The target is a STAS domain-containing protein from Shewanella.

Target sequence: MTDQTIKLDSELTIRNIQPIFARLSELLTHDKLLHIDVSQLSRVDTAGAQLLYLFSQTCNARSLKVEWQGGQPELRSNLKSLGIVIPELQSDTQEKML

Starting antibody Fv, with each chain numbered sequentially from its first residue: VH: QVQLQESGPGLVAPSQSLSITCTVSGFSLTKYYVNWVRQPPGKGLEWLGMISYDGDEYYNSALKSRLSISKDNSKSQVFLKMNSLHTDDTARYYCARRVYRFLLYWGQGTTLTVSS VL: DIVLTQSPASLSASVGETVTITCRASGNIYVYLAWYQQKQGKSPQLLVYYTEDLLDGVPSRFSGSGSGTQYSLKINSLQPDDFGSYYCQHRESGLITFGGGTKLEIK

Predicted starting complex, target first:
């Protein structure tokens, strides 16, 4: 299986959102397995949370294949406090790609 | 080579307890989930539960009160225990390694017969 | 929880025929459906994942399709080796759900 991978650093906020938005938007133009590694991501503001939510919703609407890796308890708590639920991040799993 | 192999008692009396061992090789239990699935004779597949790389346990809600999954990372073994056995628990029991949402690697299974 | 309903429960067909097996989900499962084949006396084997992706080594006469709540596995030009049982599968929130299975008998 061929896939495309993006790994986020420790922060996703208004200060760094533009290049990450561009990378995620480019991934939406492909019909390949998307692997989103958020294992190092711990700090997210409202803009970052909305970007992840929009990306997840867009992938589902287009039937894109997305597997998320990681999701620290702090990240999941921060998203929840902002009113954002990303179903894929509710599972606490880290597994290799096919 | 990723391999999983189940071993168990074969025959158990009703009301007793079951313990089945899944021995794995070719991967680390600190990196992957292992799932348990059973299949009664002539019937379909039933997911029983799984254990995460961190040891979190997930169970089929219909069977949760009777099931226990544990592991020993250093021995590369995963254990399934089931209490209060009924004849309806007669089945072939499999362990399988999940890759994302799918069960790619399966053991060959071990048959449990619950009979007096 | 998502419930998967397979139809038909059993099916007989001749070598060379084309058959379609159906899996209906109780809610939207998007692309996240898999199909397994189980031959008599053997362990299940993954055939199709992400609705339509064939695992390496699976013959191209197998094809998966579907979206939303309706999914199908199609087998073109049935071979004697294709008989057995077929299961659809989904995973949600740490839970794995199988369909009830379809037994394919070749005449």

Everything below, structures and binding changes alike, is computed: a model scores predicted interfaces, and nothing here has been measured.

The first variant carries three edits to the starting design, which serves as the first template: heavy-chain Y53N, light-chain S93G and light-chain G94Y. Heavy-chain Y53 sits in CDR-H2 and lies against the target's T93 and Q94, in the loop near the target's C-terminus. Light-chain S93 and G94 are neighbors in CDR-L3, and neither has a steady contact with the target. In this model, the three edits together appear to leave the binder better at binding the target, so all three are carried into the template. The predicted pose shifts. N53 now sits at the edge of D92, G93 comes close to P87 and E88, and Y94 lies against Q90. In CDR-H3, heavy-chain R97 takes over from R98 as the salt-bridge partner of E95, while R101 adds one with E88. The extra charge pairing may help, but with three edits and a moved pose, no single edit can be given the credit.

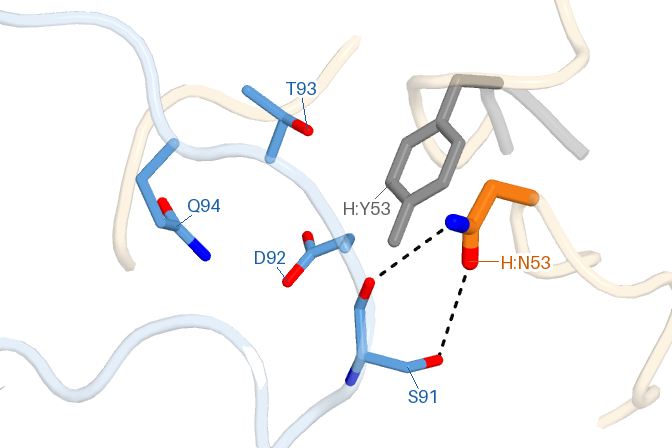
Heavy-chain Y53N, with the old tyrosine in gray, the new asparagine in orange, and the target's S91, D92, T93 and Q94 in blue. The close-ups each come from a single predicted structure, whose polar contacts are dashed; the discussion ignores those that don't recur across predictions.

Next comes a single edit in CDR-H3, heavy-chain Y100H. In the template, Y100 is deeply involved: it packs against the target's L33, H35, E67, Q94, E95, K96 and M97, and its side chain hydrogen-bonds H35 and the backbone of E95. Its own backbone also hydrogen-bonds Q94. Engineered into the template, the Y100H mutation is predicted to loosen binding to the target by a large margin, and the template stays as it was. The model finds no dependable placement for H100, so there are no new contacts to read. Histidine is also aromatic, but it is smaller than tyrosine and has no phenol group, so it probably can't fill the same space.

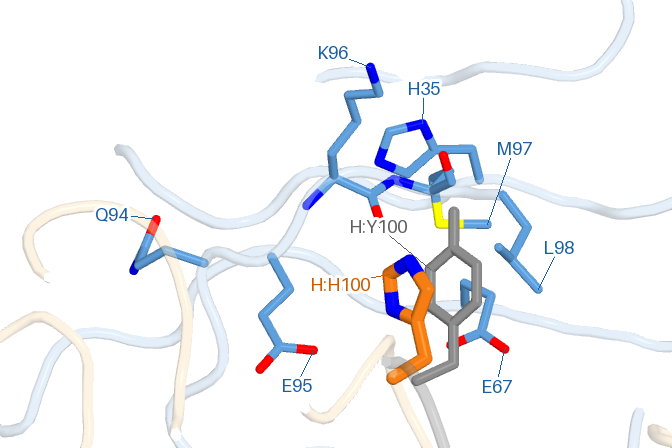
Heavy-chain Y100H, shown with the target's H35, E67, Q94, E95, K96, M97 and L98.

The neighboring residue is edited in the following variant, heavy-chain R101E. R101 forms salt bridges with the target's E67 and E88, packs against E88, and reaches the backbone of V66 with a side-chain hydrogen bond. R101E may render the binder, relative to the template, far less potent at binding the target, according to the prediction. The template is unchanged. E101 has no reliable modelled position, but the charge argument is simple: a positive side chain between two acids has become a negative one, so attraction likely turns to repulsion.

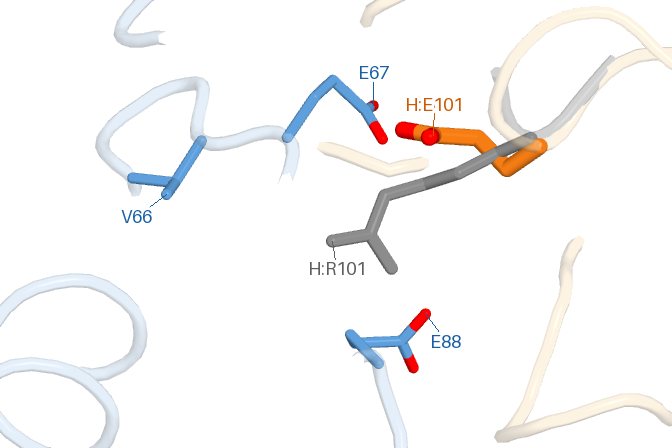
Heavy-chain R101E, laid onto the earlier design's pose, with the target's V66, E67 and E88.

Back at position 100, the edit is now heavy-chain Y100I, which swaps the same heavily used tyrosine for a branched aliphatic residue. In this model, Y100I appears to leave the binder worse at binding the target, and it isn't kept. I100 is not placed with any confidence either. Isoleucine is greasy enough for L33 and M97, but it has no polar group to replace the tyrosine's hydrogen bonds, which is a likely part of the loss.

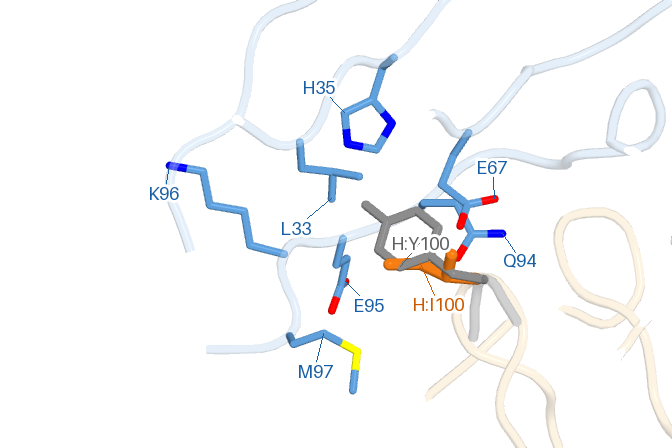
Heavy-chain Y100I, with the target's L33, H35, E67, Q94, E95, K96 and M97.

Another triple variant combines heavy-chain R101K, light-chain Y49M and light-chain G93K. R101 has the contacts described above. Light-chain Y49 is a framework residue lying against M97, and G93 only skims P87 and E88. Engineered into the template, this set of edits is predicted to loosen binding to the target, so none is carried forward. K101 keeps the salt bridge with E67 but no longer pairs with E88 or bonds to the V66 backbone. M49 still sits on M97, and K93 makes only marginal contact with P87 and Q90. Elsewhere, heavy-chain R97 lets go of E95, light-chain D56 leaves L98, and light-chain R91 swaps its salt bridge from E88 to D92. Lysine has a single charged amine where arginine has a broader charged group, so it may cover fewer partners at position 101. The other two edits could also contribute, and this variant can't separate them.

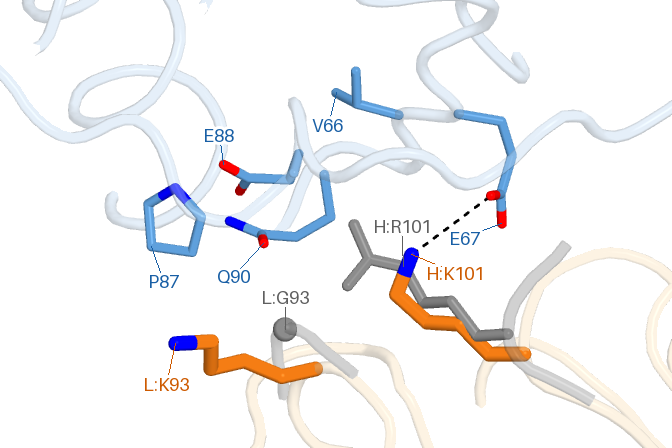
Heavy-chain R101K and light-chain G93K, with the target's V66, E67, P87, E88 and Q90.

The next edit is light-chain D53L, in CDR-L2. D53 has one job in the template, a salt bridge with the target's K65. D53L may render the binder, relative to the template, less potent at binding the target, again as a prediction, and D53 stays. The model can't place L53 confidently. The plain reading is that leucine has no charge, so K65 loses its acidic partner.

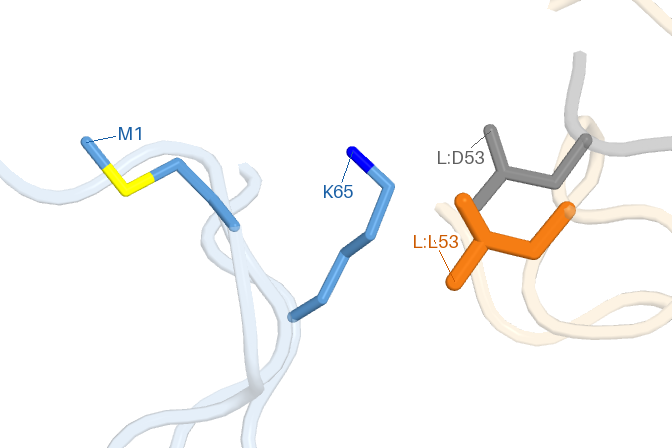
Light-chain D53L, with the target's M1 and K65.

Light-chain Y94D then tests one of the residues introduced by the first variant. Y94 packs against Q90 and does nothing else at the interface. In this model, Y94D appears to leave the binder no better or worse at binding the target, and the template keeps its tyrosine. D94 makes only slight contact with Q90. Since swapping a large aromatic ring for a small acid changes so little, the Y94 contact is probably worth little here.

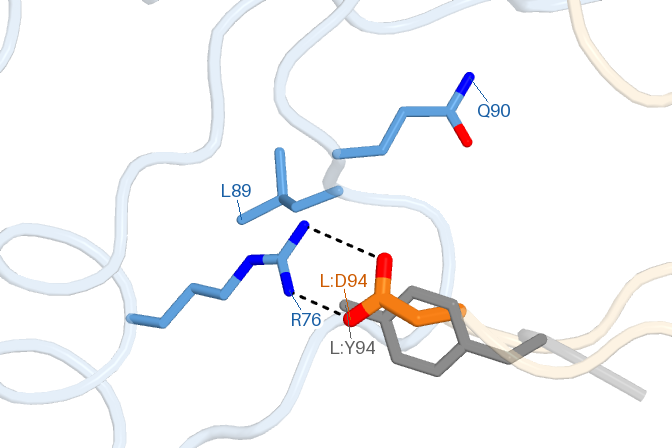
Light-chain Y94D, with the target's R76, L89 and Q90.

Heavy-chain Y100V returns to CDR-H3, replacing the tyrosine that spans H35, E67 and the 94–97 stretch with a still smaller aliphatic residue. Engineered into the template, the Y100V mutation is predicted to loosen binding to the target, and by a wide margin. The template stands. V100 has no trustworthy pose. Valine lacks both the bulk and the polar group of tyrosine, so it likely leaves space unfilled and hydrogen bonds unmade.

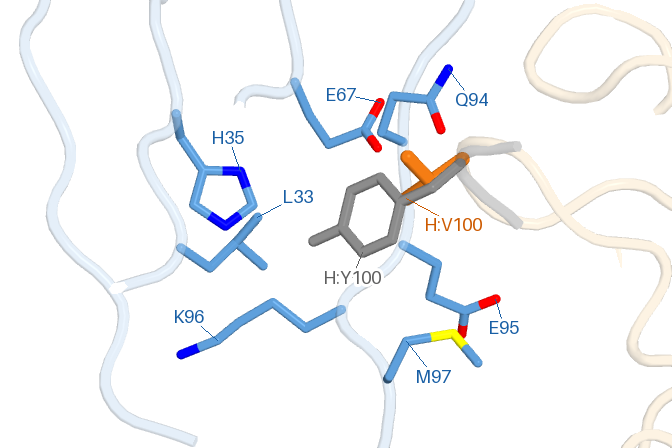
Heavy-chain Y100V, laid onto the earlier design's pose, with the target's L33, H35, E67, Q94, E95, K96 and M97.

In CDR-H1, the edit is heavy-chain Y33N. Since the pose shift, Y33 has packed against the target's D92. Y33N may render the binder, relative to the template, more potent at binding the target, by the model's estimate, and N33 becomes part of the template. N33 still packs against D92 and now hydrogen-bonds it as well. Around it, the backbone of heavy-chain K31 gains a hydrogen bond to T93, heavy-chain Y32 settles against T93, and light-chain L55 reaches M97, while light-chain D56 gives up L98. A compact amide suits an acid like D92, and that added polar contact is the likeliest reason for the gain.

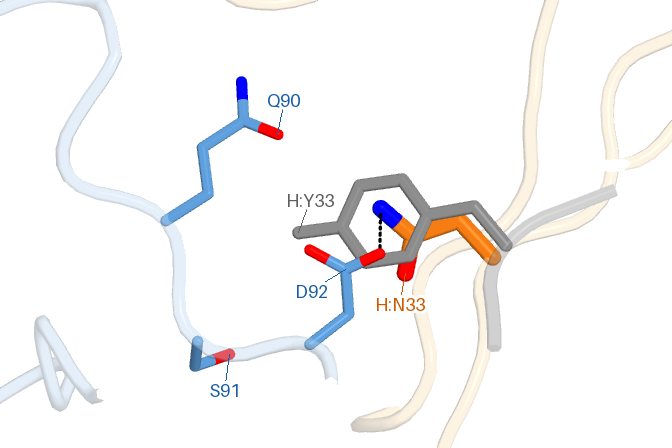
Heavy-chain Y33N, with the target's Q90, S91 and D92.

Light-chain Y50G removes a whole side chain from CDR-L2. Y50 packs against L33, K65 and E67 on the target's strands and hydrogen-bonds E67. In this model, Y50G appears to leave the binder far worse at binding the target, so Y50 remains. G50 isn't confidently placed, and glycine has no side chain with which to replace either the packing or the hydrogen bond.

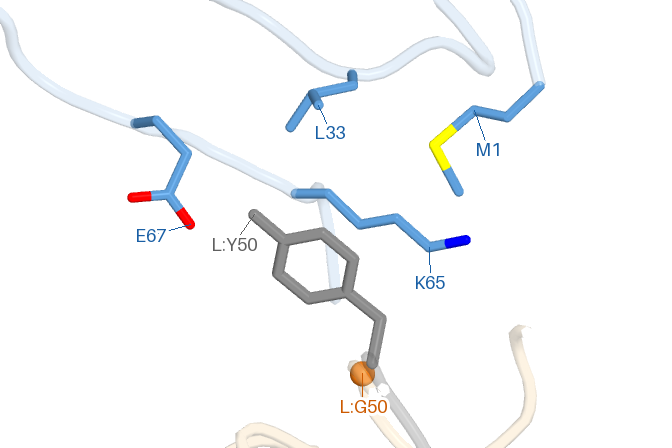
Light-chain Y50G, laid onto the earlier design's pose, with the target's M1, L33, K65 and E67.

Heavy-chain N53Y puts the original tyrosine back in CDR-H2, this time as a lone edit. In the current template, N53 hydrogen-bonds S91 and packs against D92. Engineered into the template, the N53Y mutation is predicted to loosen binding to the target, and N53 is retained. Y53 packs against S91 and D92 but doesn't make the hydrogen bond to S91. Other bonds go too: one between the backbones of heavy-chain K31 and T93, one from the heavy-chain Y100 side chain to the M97 backbone, and one from light-chain R91 to Q90. The bulkier ring probably fits less neatly beside these small polar residues. This variant also isolates position 53, and it favors asparagine there in the present template.

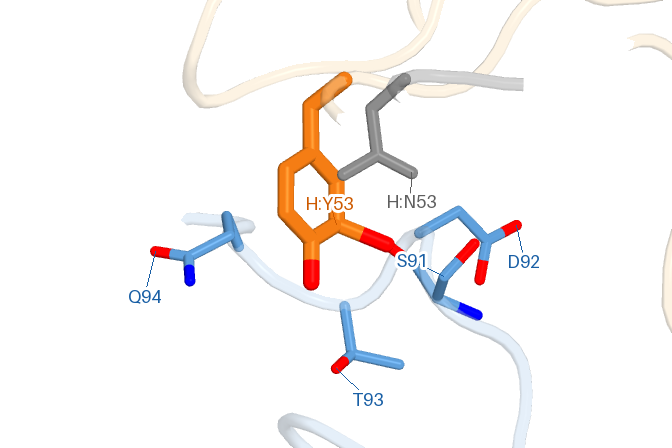
Heavy-chain N53Y, with the target's S91, D92, T93 and Q94.

The same position changes again in a triple variant: heavy-chain N53R, heavy-chain V99L and light-chain E52N. N53 has the S91 and D92 contacts just described, V99 in CDR-H3 packs against E95 and M97, and E52 in CDR-L2 has no steady contact. The three edits may render the binder, relative to the template, less potent at binding the target, the model predicts, and all are dropped. R53 reaches away to Q94 and E95, with a side-chain hydrogen bond to the Q94 backbone. L99 is left with a marginal contact to L98, and N52 with one to K65. Heavy-chain K31 loses its backbone bonds to T93, and Y32 loses its packing there. The larger arginine may disturb the CDR-H1 contacts, but the edits can't be told apart.

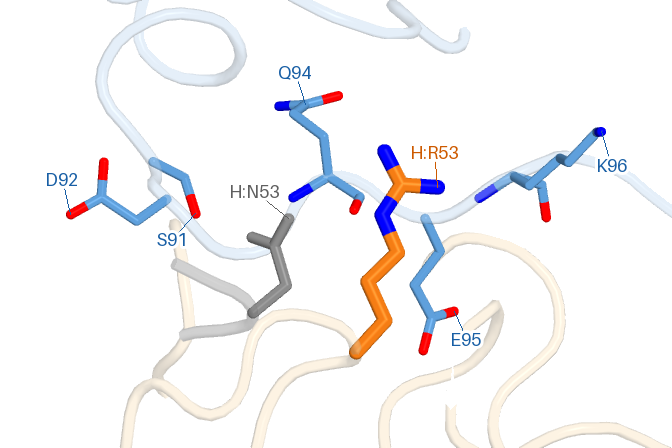
Heavy-chain N53R, with the target's S91, D92, Q94, E95 and K96.

Heavy-chain R101P, light-chain Y32F and light-chain Y50H come together next. R101 and Y50 still have their contacts with E67, and the side chain of light-chain Y32, in CDR-L1, hydrogen-bonds the backbones of L64 and V66. In this model, the combination appears to leave the binder far worse at binding the target, and the template doesn't change. None of the three new residues has a dependable pose. Proline carries no charge and phenylalanine has no hydroxyl, so polar contacts are likely lost, though how the damage divides among the edits is unknown.

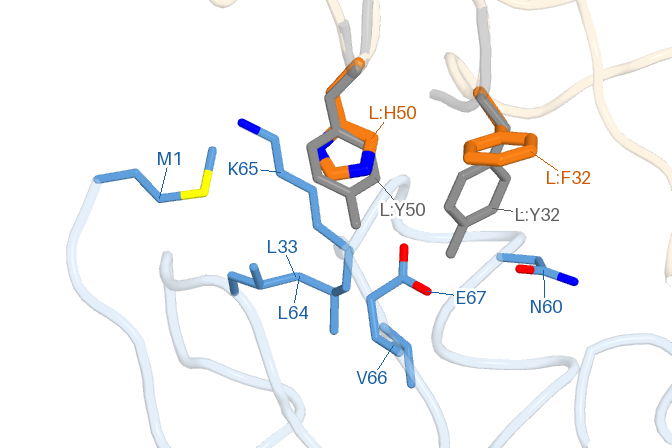
Light-chain Y32F and Y50H, laid onto the earlier design's pose, with the target's M1, L33, N60, L64, K65, V66 and E67.

Another combination replaces two adjacent CDR-H3 residues with acids, heavy-chain Y100D and R101D, alongside light-chain E92Q in CDR-L3. Y100 now packs against L33, H35, E67, K96 and M97, and its side chain bonds to the M97 backbone. R101 still pairs with E67 and E88, while E92 has only a glancing contact with E88. Engineered into the template, these edits are predicted to loosen binding to the target greatly, and none is kept. No new residue is confidently placed. Two added acids facing E67 and E88 probably repel them, but the share of each edit stays unresolved.

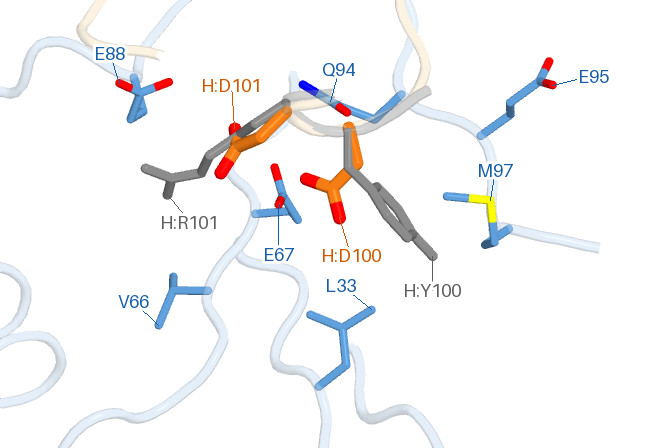
Heavy-chain Y100D and R101D, laid onto the earlier design's pose, with the target's L33, V66, E67, E88, Q94, E95 and M97.

Light-chain R91K is a conservative edit in CDR-L3. R91 forms a salt bridge with E88 and a hydrogen bond to Q90. R91K may render the binder, relative to the template, more potent at binding the target, as predicted, and K91 is carried forward. K91 makes the same two interactions. Nearby, light-chain L46 gains packing on M97, while heavy-chain R101 loses its salt bridge with E88. The contacts don't clearly explain the gain.

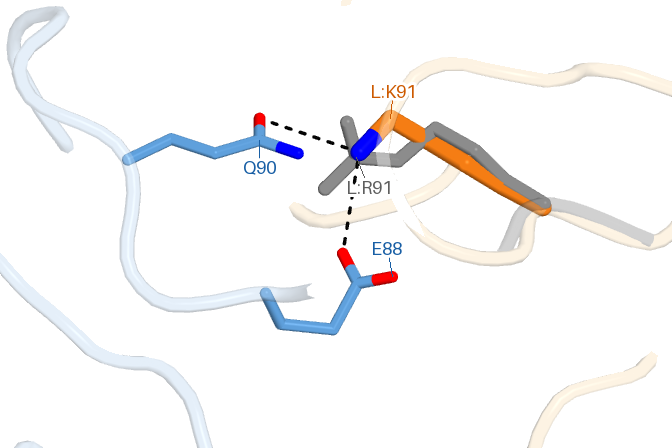
Light-chain R91K, with the target's E88 and Q90.

That variant is the overall best. It carries heavy-chain Y33N and Y53N with light-chain R91K, S93G and G94Y, and it is predicted to bind far better than the starting design.

Final design: VH: QVQLQESGPGLVAPSQSLSITCTVSGFSLTKYNVNWVRQPPGKGLEWLGMISNDGDEYYNSALKSRLSISKDNSKSQVFLKMNSLHTDDTARYYCARRVYRFLLYWGQGTTLTVSS VL: DIVLTQSPASLSASVGETVTITCRASGNIYVYLAWYQQKQGKSPQLLVYYTEDLLDGVPSRFSGSGSGTQYSLKINSLQPDDFGSYYCQHKEGYLITFGGGTKLEIK

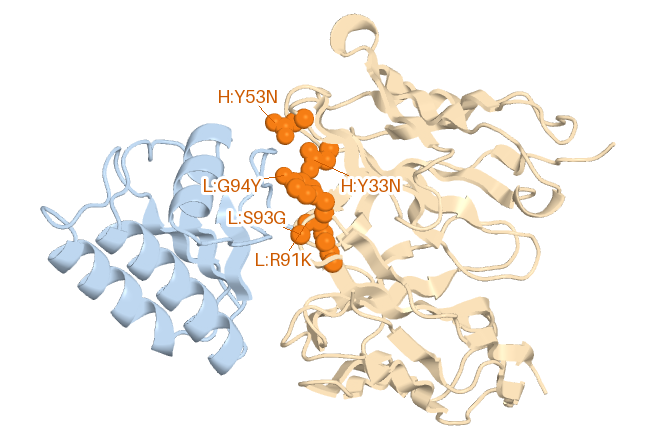
The whole final complex, with the target in pale blue, the binder in pale orange, and the side chains that differ from the start as orange spheres.

So what does this target want from a binder? The predictions favor a tyrosine at heavy-chain 100, set among L33, H35, E67 and M97. Histidine, isoleucine and valine all do worse there alone, as does aspartate in a combination, so the site seems to need both ring bulk and a polar group. Next to it, heavy-chain 101 favors arginine facing E67 and E88. Glutamate is clearly poor, and lysine, proline and aspartate appear only in losing combinations. On the light chain, keep Y50 for L33, K65 and E67, and an acid at 53 for K65. Y32 looks useful for its bonds to the L64 and V66 backbones, but it has never been tested alone.

Around S91 and D92, the predictions favor small polar side chains: asparagine at heavy-chain 33 and 53 beats tyrosine at both. Light-chain 91 suits a positive residue near E88, with lysine predicted ahead of arginine for reasons the contacts leave open. Light-chain 94 tolerates either tyrosine or aspartate, so it is a freer place to vary. Above all, avoid placing acids against E67 and E88, and avoid trimming the tyrosines that fill the site around L33.